User: What chemical problem does this site on a Mesorhizobium glutaredoxin pose for a nanobody?
Target: MRKIEIYGRQGCTPCANAKKFCAEHGFNFVYRDVIEDPQARAEMLARNPKATTVPQIFIGDTLVGGYAELSGRPLNELQQMIGE
Starting nanobody: QVQLVESGGGLVQAGGSLRLSCAASGRTLSNSFVGWFRQAPGKEREFVAAIVYSSGSTYYADSVKGRFTISRDNAKNTVYLQMNSLKPEDTAVYYCAADKRTYYSSDPSKLFYYWGQGTQVTVSS

Here is the predicted structure of the unmutated complex.
């Protein structure tokens, strides 16, 4: 079973929405603050060297994208990516 | 605010070295996360290396680890990228970027507010 990892920051509305989306659907997630934790920012950039905004959302090793990409996927596809 | 100016780019043969500089003006880089990015023709811009200016902690993309070294000179308010063992695939425009330290009034989703103009690095075989 893969977890959802959300790289985000305080004051970022789509970052807060991503956390809310996961909580509302019962998806387990880990949140990394990339302003307060420079190591988290470096990891995010290593995992997605093209990232210039937050949130950056991963399910396991797969980049989902931002909040729009996460919330726009059918729930059954997200559940399949998580693997239960 | 902060203005970033890159320099040190040029043409070099494979296996060679270059040192890029990113000089900051306006405000000091203390408490900043400063990074180097690059963009090859027809490709998206990608992360290369970063330094947390206050602590000196450094981070590297896997593609450059062991070959590139990021460093700083606090007295000159400057960040350097020493590039050794250069390969043709390192050919790109290299950009210096810095975060907005404590204030994010316009777009809090944006990671880097300040960008330099870029400097060309060309590695011939």
């Amino acid at each position: 079973m893969r977890k959802i990892e959300i790289y985000g920051r305080q004051g970022c509305t789509p970052c807060a929405n991503a956390k809310k989306f996961c909580a509302e659907h019962g998806f387990n997630f880990v949140y990394r603050d990339v302003i307060e934790d420079p190591q988290a920012r470096a990891e995010m950039l290593a995992r997605n060297p093209k990232a210039t905004t937050v949130p950056q959302i991963f399910i396991g090793d797969t980049l989902v994208g931002g909040y729009a990409e996460l919330s726009g996927r059918p729930l059954n596809e997200l559940q399949q990516m998580i693997g239960e | 605010q902060v203005q970033l100016v890159e320099s040190g780019g040029g043409l070099v043969q494979a296996g060679g070295s270059l040192r890029l500089s990113c000089a900051a003006s306006g405000r000091t880089l203390s408490n900043s996360f400063v990074g180097w990015f690059r963009q090859a023709p027809g490709k998206e811009r990608e992360f290369v290396a970063a330094i947390v200016y206050s602590s000196g902690s450094t981070y590297y993309a896997d593609s450059v680890k062991g070959r590139f070294t990021i460093s700083r000179d606090n007295a000159k308010n400057t960040v350097y990228l020493q590039m050794n063992s250069l390969k043709p695939e390192d050919t790109a425009v290299y950009y210096c970027a810095a975060d907005k330290r404590t204030y994010y009034s316009s777009d809090p989703s944006k990671l880097f507010y300040y960008w330099g103009q870029g400097t060309q690095v060309t590695v011939s075989s």

Model: The binder must cover a helix that mixes greasy and charged side chains, including the target's A42, L45 and R41, while pairing with exposed loop backbone at T52 and V54. Nanobody numbering here is sequential. All structures and outcomes are computed predictions, untested by experiment.

User: How does S105G, in the binder's CDR3, rank against the starting design?

Model: Above it in predicted binding, so S105G enters the template, the best design so far. Neither residue holds a steady target contact. Elsewhere, the binder's W115 gains contact with the target's T52, while binder P108 loses a hydrogen bond to target R9. Glycine may let the loop settle differently.

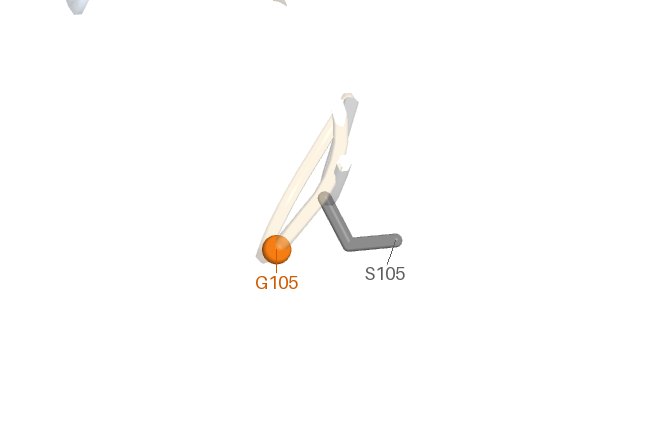
S105G, with the old side chain gray, the new residue orange and no target residue (blue in other close-ups) near enough to draw. Here and below, any dashes link polar atoms that lie close in one sampled model; the text goes by what most predictions agree on, which may be fewer bonds.

User: After Y59M in CDR2, how well does the nanobody bind?

Model: Far less well than the template, by prediction. Y59 rests against A42 on the target's helix. With methionine the complex cannot be modelled reliably, suggesting that a flexible chain substitutes poorly for a flat ring.

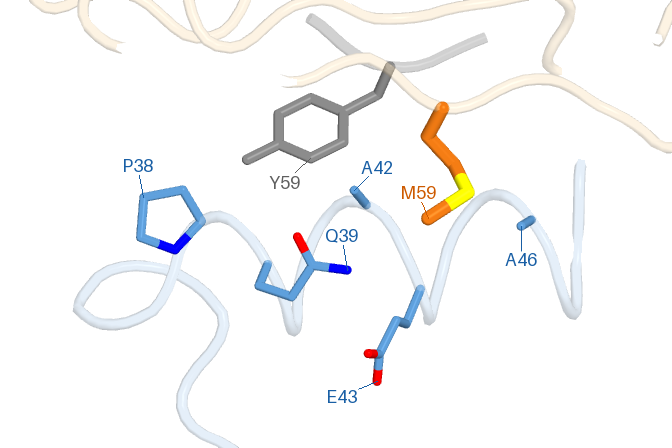
Y59M beside the target's P38, Q39, A42, E43 and A46.

User: Would Y59V raise or lower binding?

Model: Lower it, the prediction says. Valine may be too short to cover the target's A42 as tyrosine does, though the binder's position is uncertain.

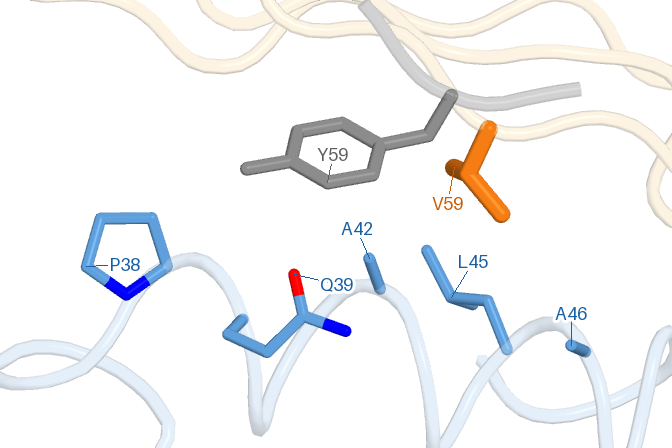
Y59V beside the target's P38, Q39, A42, L45 and A46.

User: Is S109E, in CDR3, a tighter or looser binder?

Model: Looser, as modelled. S109 touches the target's V54 and shares a backbone hydrogen bond with it. Glutamate leaves no dependable arrangement, perhaps because its long side chain fits badly so near the target.

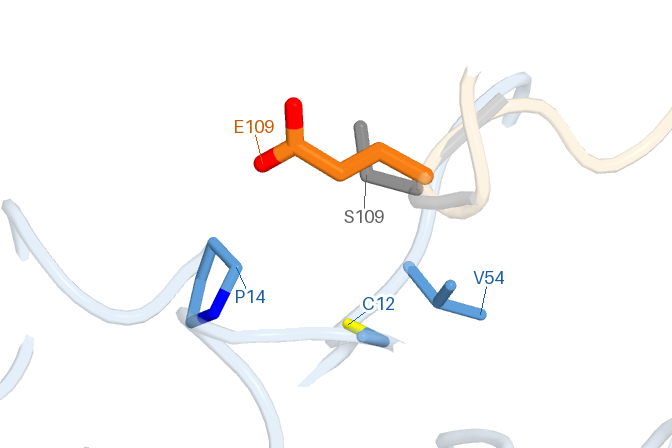
S109E with the target's C12, P14 and V54.

User: Is binding preserved with L111T, also in CDR3?

Model: No, predicted binding is reduced. L111 nestles among the target's V34, R41, M44, T52, T53 and V54, with a backbone hydrogen bond to T52. Threonine's placement is unresolved, but a shorter, polar side chain probably fills this hollow poorly.

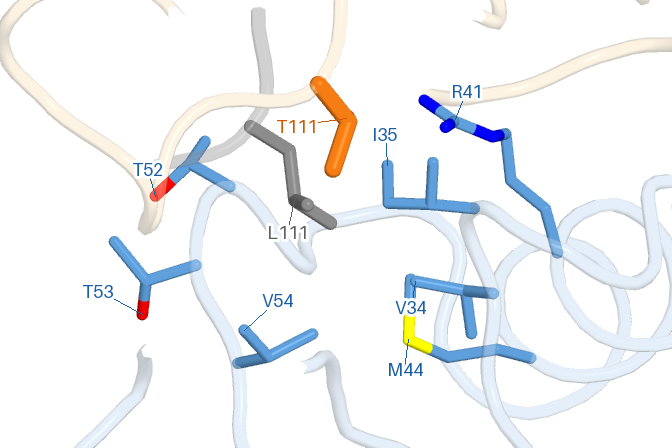
L111T among the target's V34, R41, M44 and T52 to V54.

User: Does S109T gain or lose affinity?

Model: Neither; computed affinity is about unchanged, so serine stays. Threonine keeps the backbone bond to the target's V54 but leans on P14 instead of V54. The binder's F33 and L111 pick up target A42 and A51, while W115 leaves T52, with no evident net benefit.

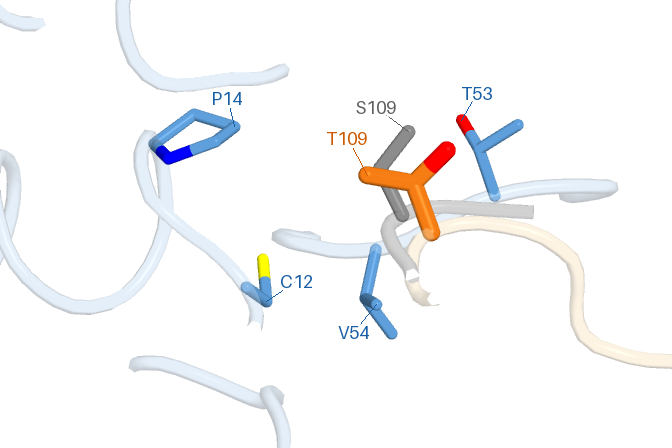
S109T with the target's C12, P14, T53 and V54.

User: Where does L111W rank?

Model: Below the template in predicted binding. The indole is probably too bulky for leucine's hollow beside the target's M44 and V54, although no trustworthy structure emerges to show it.

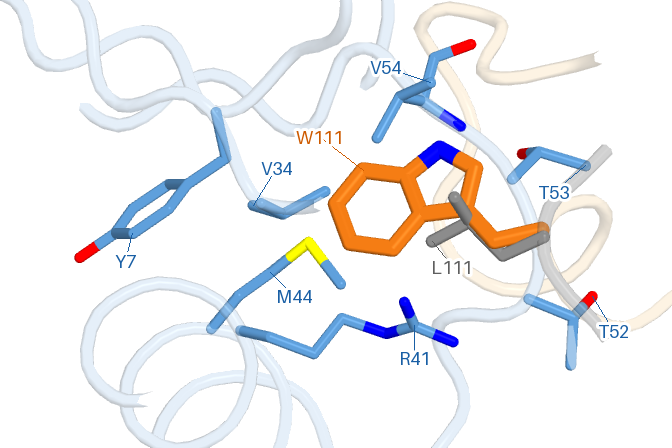
L111W laid onto the template's pose, with target residues including Y7, V34, M44 and V54.

User: How well does the nanobody bind after Y59F?

Model: About as well as before, by prediction, and tyrosine stays. Phenylalanine keeps the contact with the target's A42 and adds Q39. The ring thus seems to matter more than the hydroxyl.

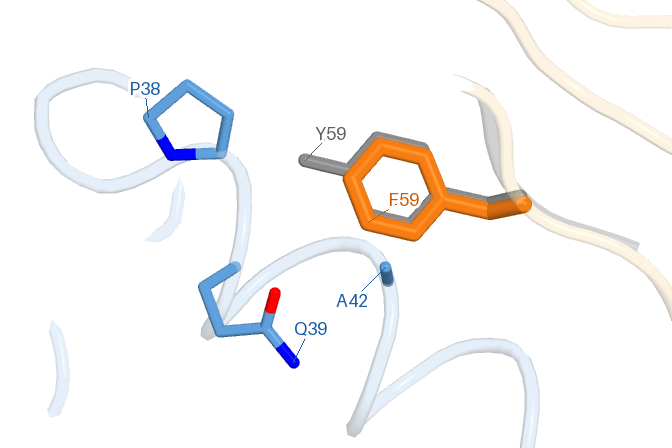
Y59F beside the target's P38, Q39 and A42.

User: Would Y59I raise or lower binding?

Model: It is expected to lower it, and the docking becomes uncertain. Isoleucine is greasy but offers the target's A42 no flat face, so hydrophobicity alone appears insufficient.

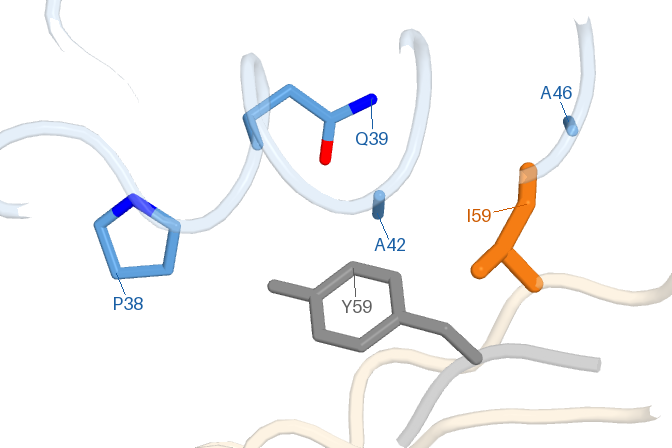
Y59I beside the target's P38, Q39, A42 and A46.

User: Is Y59W tighter or looser?

Model: Looser in the prediction, with no clear binding geometry. Tryptophan is aromatic but larger, so the surface at the target's A42 apparently suits a single six-membered ring.

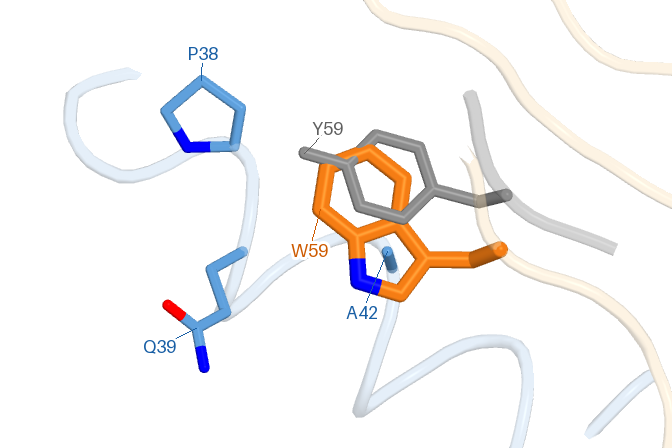
Y59W beside the target's P38, Q39 and A42.

User: Does R101W, in CDR3, preserve binding?

Model: No, modelled binding falls. R101 only grazes the target's I35, and the tryptophan design cannot be placed with confidence. So faint a contact does not explain the loss.

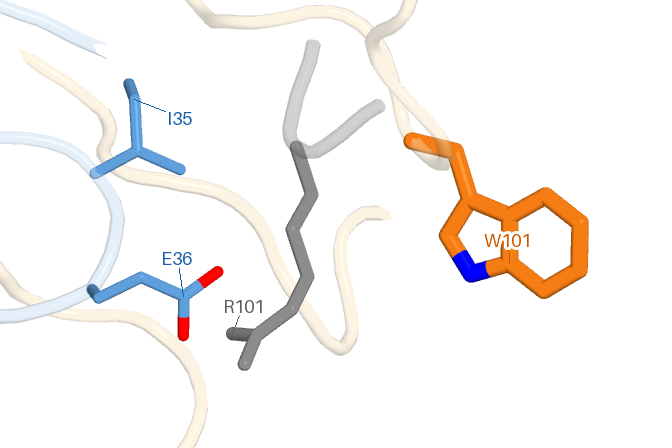
R101W laid onto the template's pose, near the target's I35 and E36.

User: Does S109H gain or lose affinity?

Model: It loses predicted affinity. Its contacts are uncertain, but the imidazole may crowd the spot where serine allows backbone pairing with the target's V54.

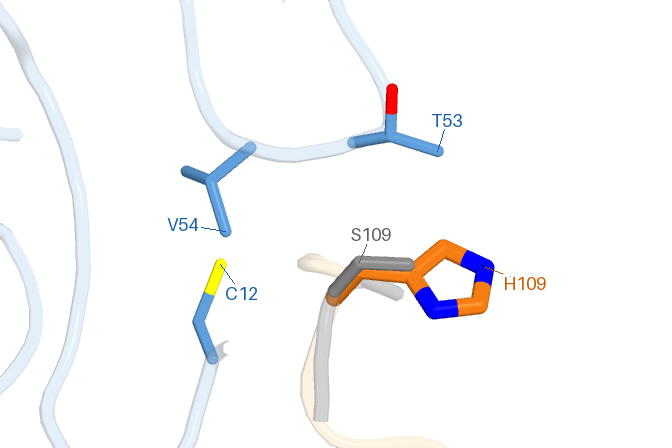
S109H with the target's C12, T53 and V54.

User: How does L111I rank?

Model: Below the template, as computed, and without a reliable pose. Isoleucine matches leucine's size but branches nearer the backbone, so the hollow by the target's M44 and T52 seems to select for shape.

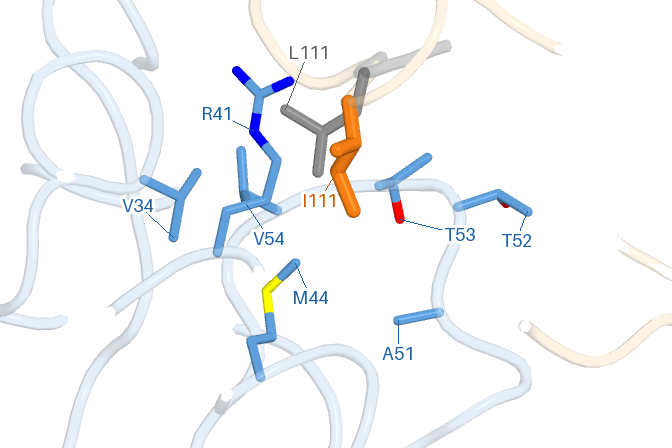
L111I among the target's V34, R41, M44 and A51 to V54.

User: And after L111P, how well does it bind?

Model: Much less well, the prediction says, with the pose unresolved. Proline lacks an amide hydrogen and restricts the backbone, so it could disrupt pairing with the target's T52 as well as underfill the hollow.

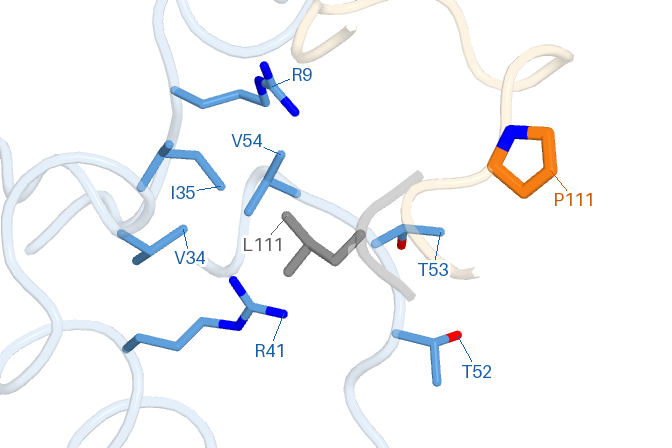
L111P laid onto the template's pose, with target residues including V34, R41, T52 and V54.

User: Would L111V raise or lower binding?

Model: Lower it, by prediction. Valine keeps the backbone bond to the target's T52 and still meets R41, M44 and T53, but loses V34 and V54. The binder's F33 and F37 gain helix contacts, while W115 leaves T52. Leucine's longer reach probably matters.

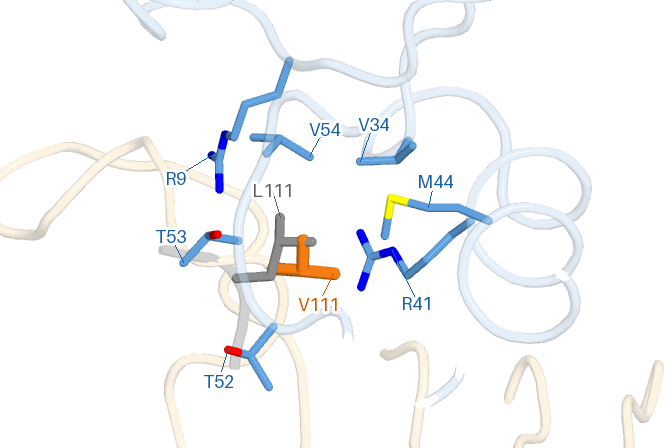
L111V among the target's V34, R41, M44 and T52 to V54.

User: Is F33W, in CDR1, tighter or looser?

Model: Neither; modelled affinity roughly matches the template, which keeps phenylalanine. F33 lies against the target's R41 and L45, and tryptophan extends this to P38 and A42. The larger ring fits, but brings no apparent advantage.

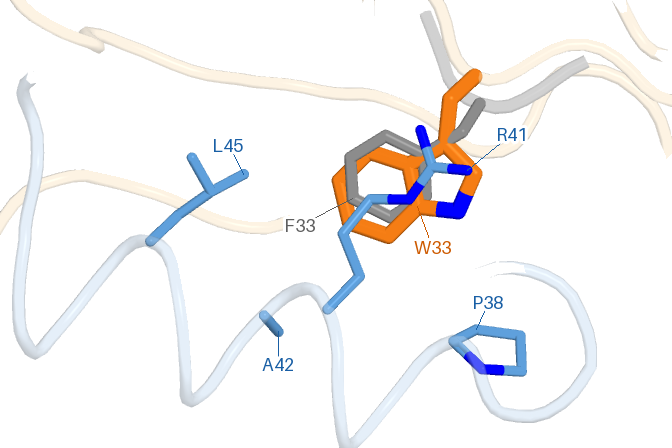
F33W against the target's P38, R41, A42 and L45.

User: Is binding preserved with S109D?

Model: Preserved and greatly improved in the prediction, so S109D joins S105G in the template. Aspartate keeps the backbone bond to the target's V54 and shifts its packing to P14. The binder's F37, F47 and V52 gain target L45, A46 and Q39, respectively, while its E44, L111 and W115 lose K50, V54 and T52.

Threonine also reaches P14, and glutamate is also acidic, so neither feature alone explains the gain. Plausibly, a short side chain holds the carboxylate near the start of the target helix bearing P14, where backbone amides favor negative charge, though no such bond is modelled.

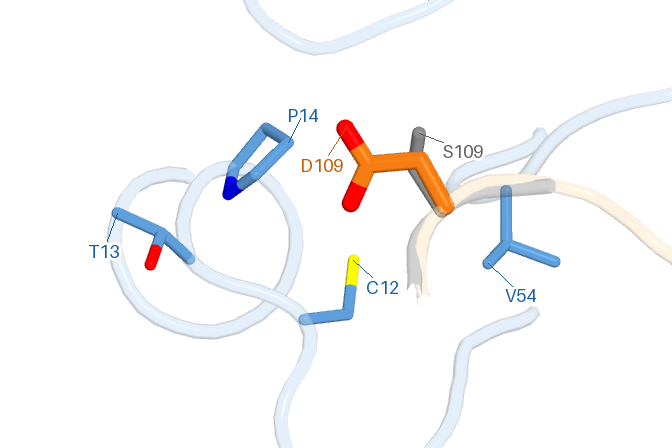
S109D with the target's C12, T13, P14 and V54.

User: Does K100Y, in CDR3, gain or lose affinity?

Model: It loses a great deal of predicted affinity against the updated template. Lysine brushes the target's R41, whereas tyrosine brushes R9. The binder's D99 gains a salt bridge to R9, and its E44 and D109 touch K50 and V54, but F37, F47 and V52 lose their new helix contacts. The effect may be indirect, through a shift of the binder along the helix.

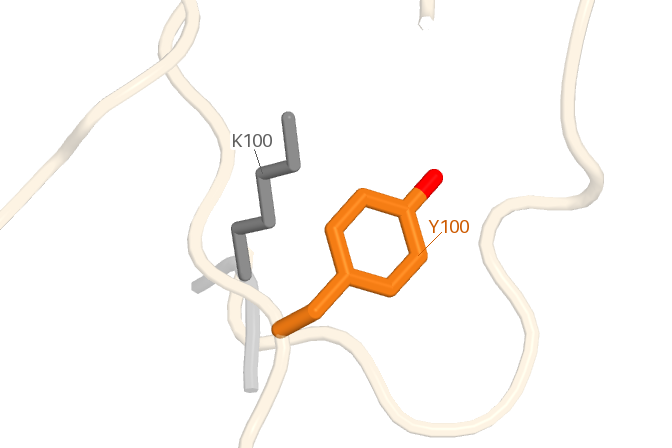
K100Y, with no target residue near enough to draw.

User: Which design comes out best overall?

Model: The one carrying S105G and S109D. Its predicted binding is far better than the starting design's, with moderate confidence in the interface.
Final nanobody: QVQLVESGGGLVQAGGSLRLSCAASGRTLSNSFVGWFRQAPGKEREFVAAIVYSSGSTYYADSVKGRFTISRDNAKNTVYLQMNSLKPEDTAVYYCAADKRTYYGSDPDKLFYYWGQGTQVTVSS

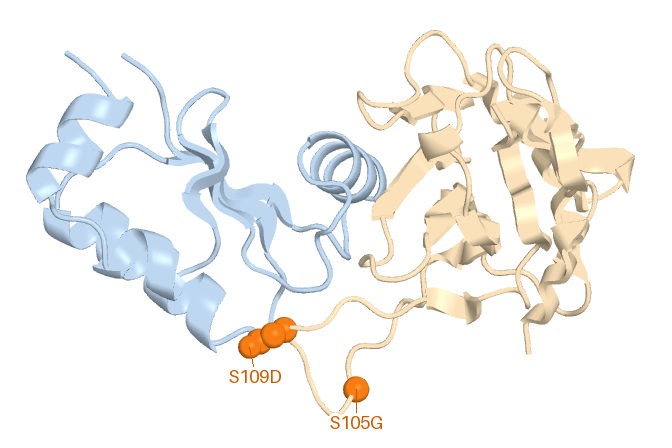
The final complex, with the target pale blue, the binder pale orange and the changed side chains as orange spheres.

User: What does this target want from a binder?

Model: The predictions favor aromatic cover for its helix: the binder's F33, F37 and F47 around target L45, and tyrosine or phenylalanine at binder position 59 over A42. In the final model, Y59 also hydrogen-bonds to Q39, and binder D99 and Y113 lie against R41.

Backbone bonds secure the target's loop, with binder F47 pairing with P49, D109 with V54 and L111 with T52. Position 109 does best with aspartate, while serine and threonine trail it. Position 111 prefers leucine to every replacement tried, although its final packing is mainly with T52. Glycine is favored over serine at 105.

The predictions argue against aliphatic residues or tryptophan at binder position 59, glutamate or histidine at 109, and beta-branched residues, tryptophan or proline at 111. They also favor keeping K100 and R101 over the aromatic replacements tried, however little those residues touch the target.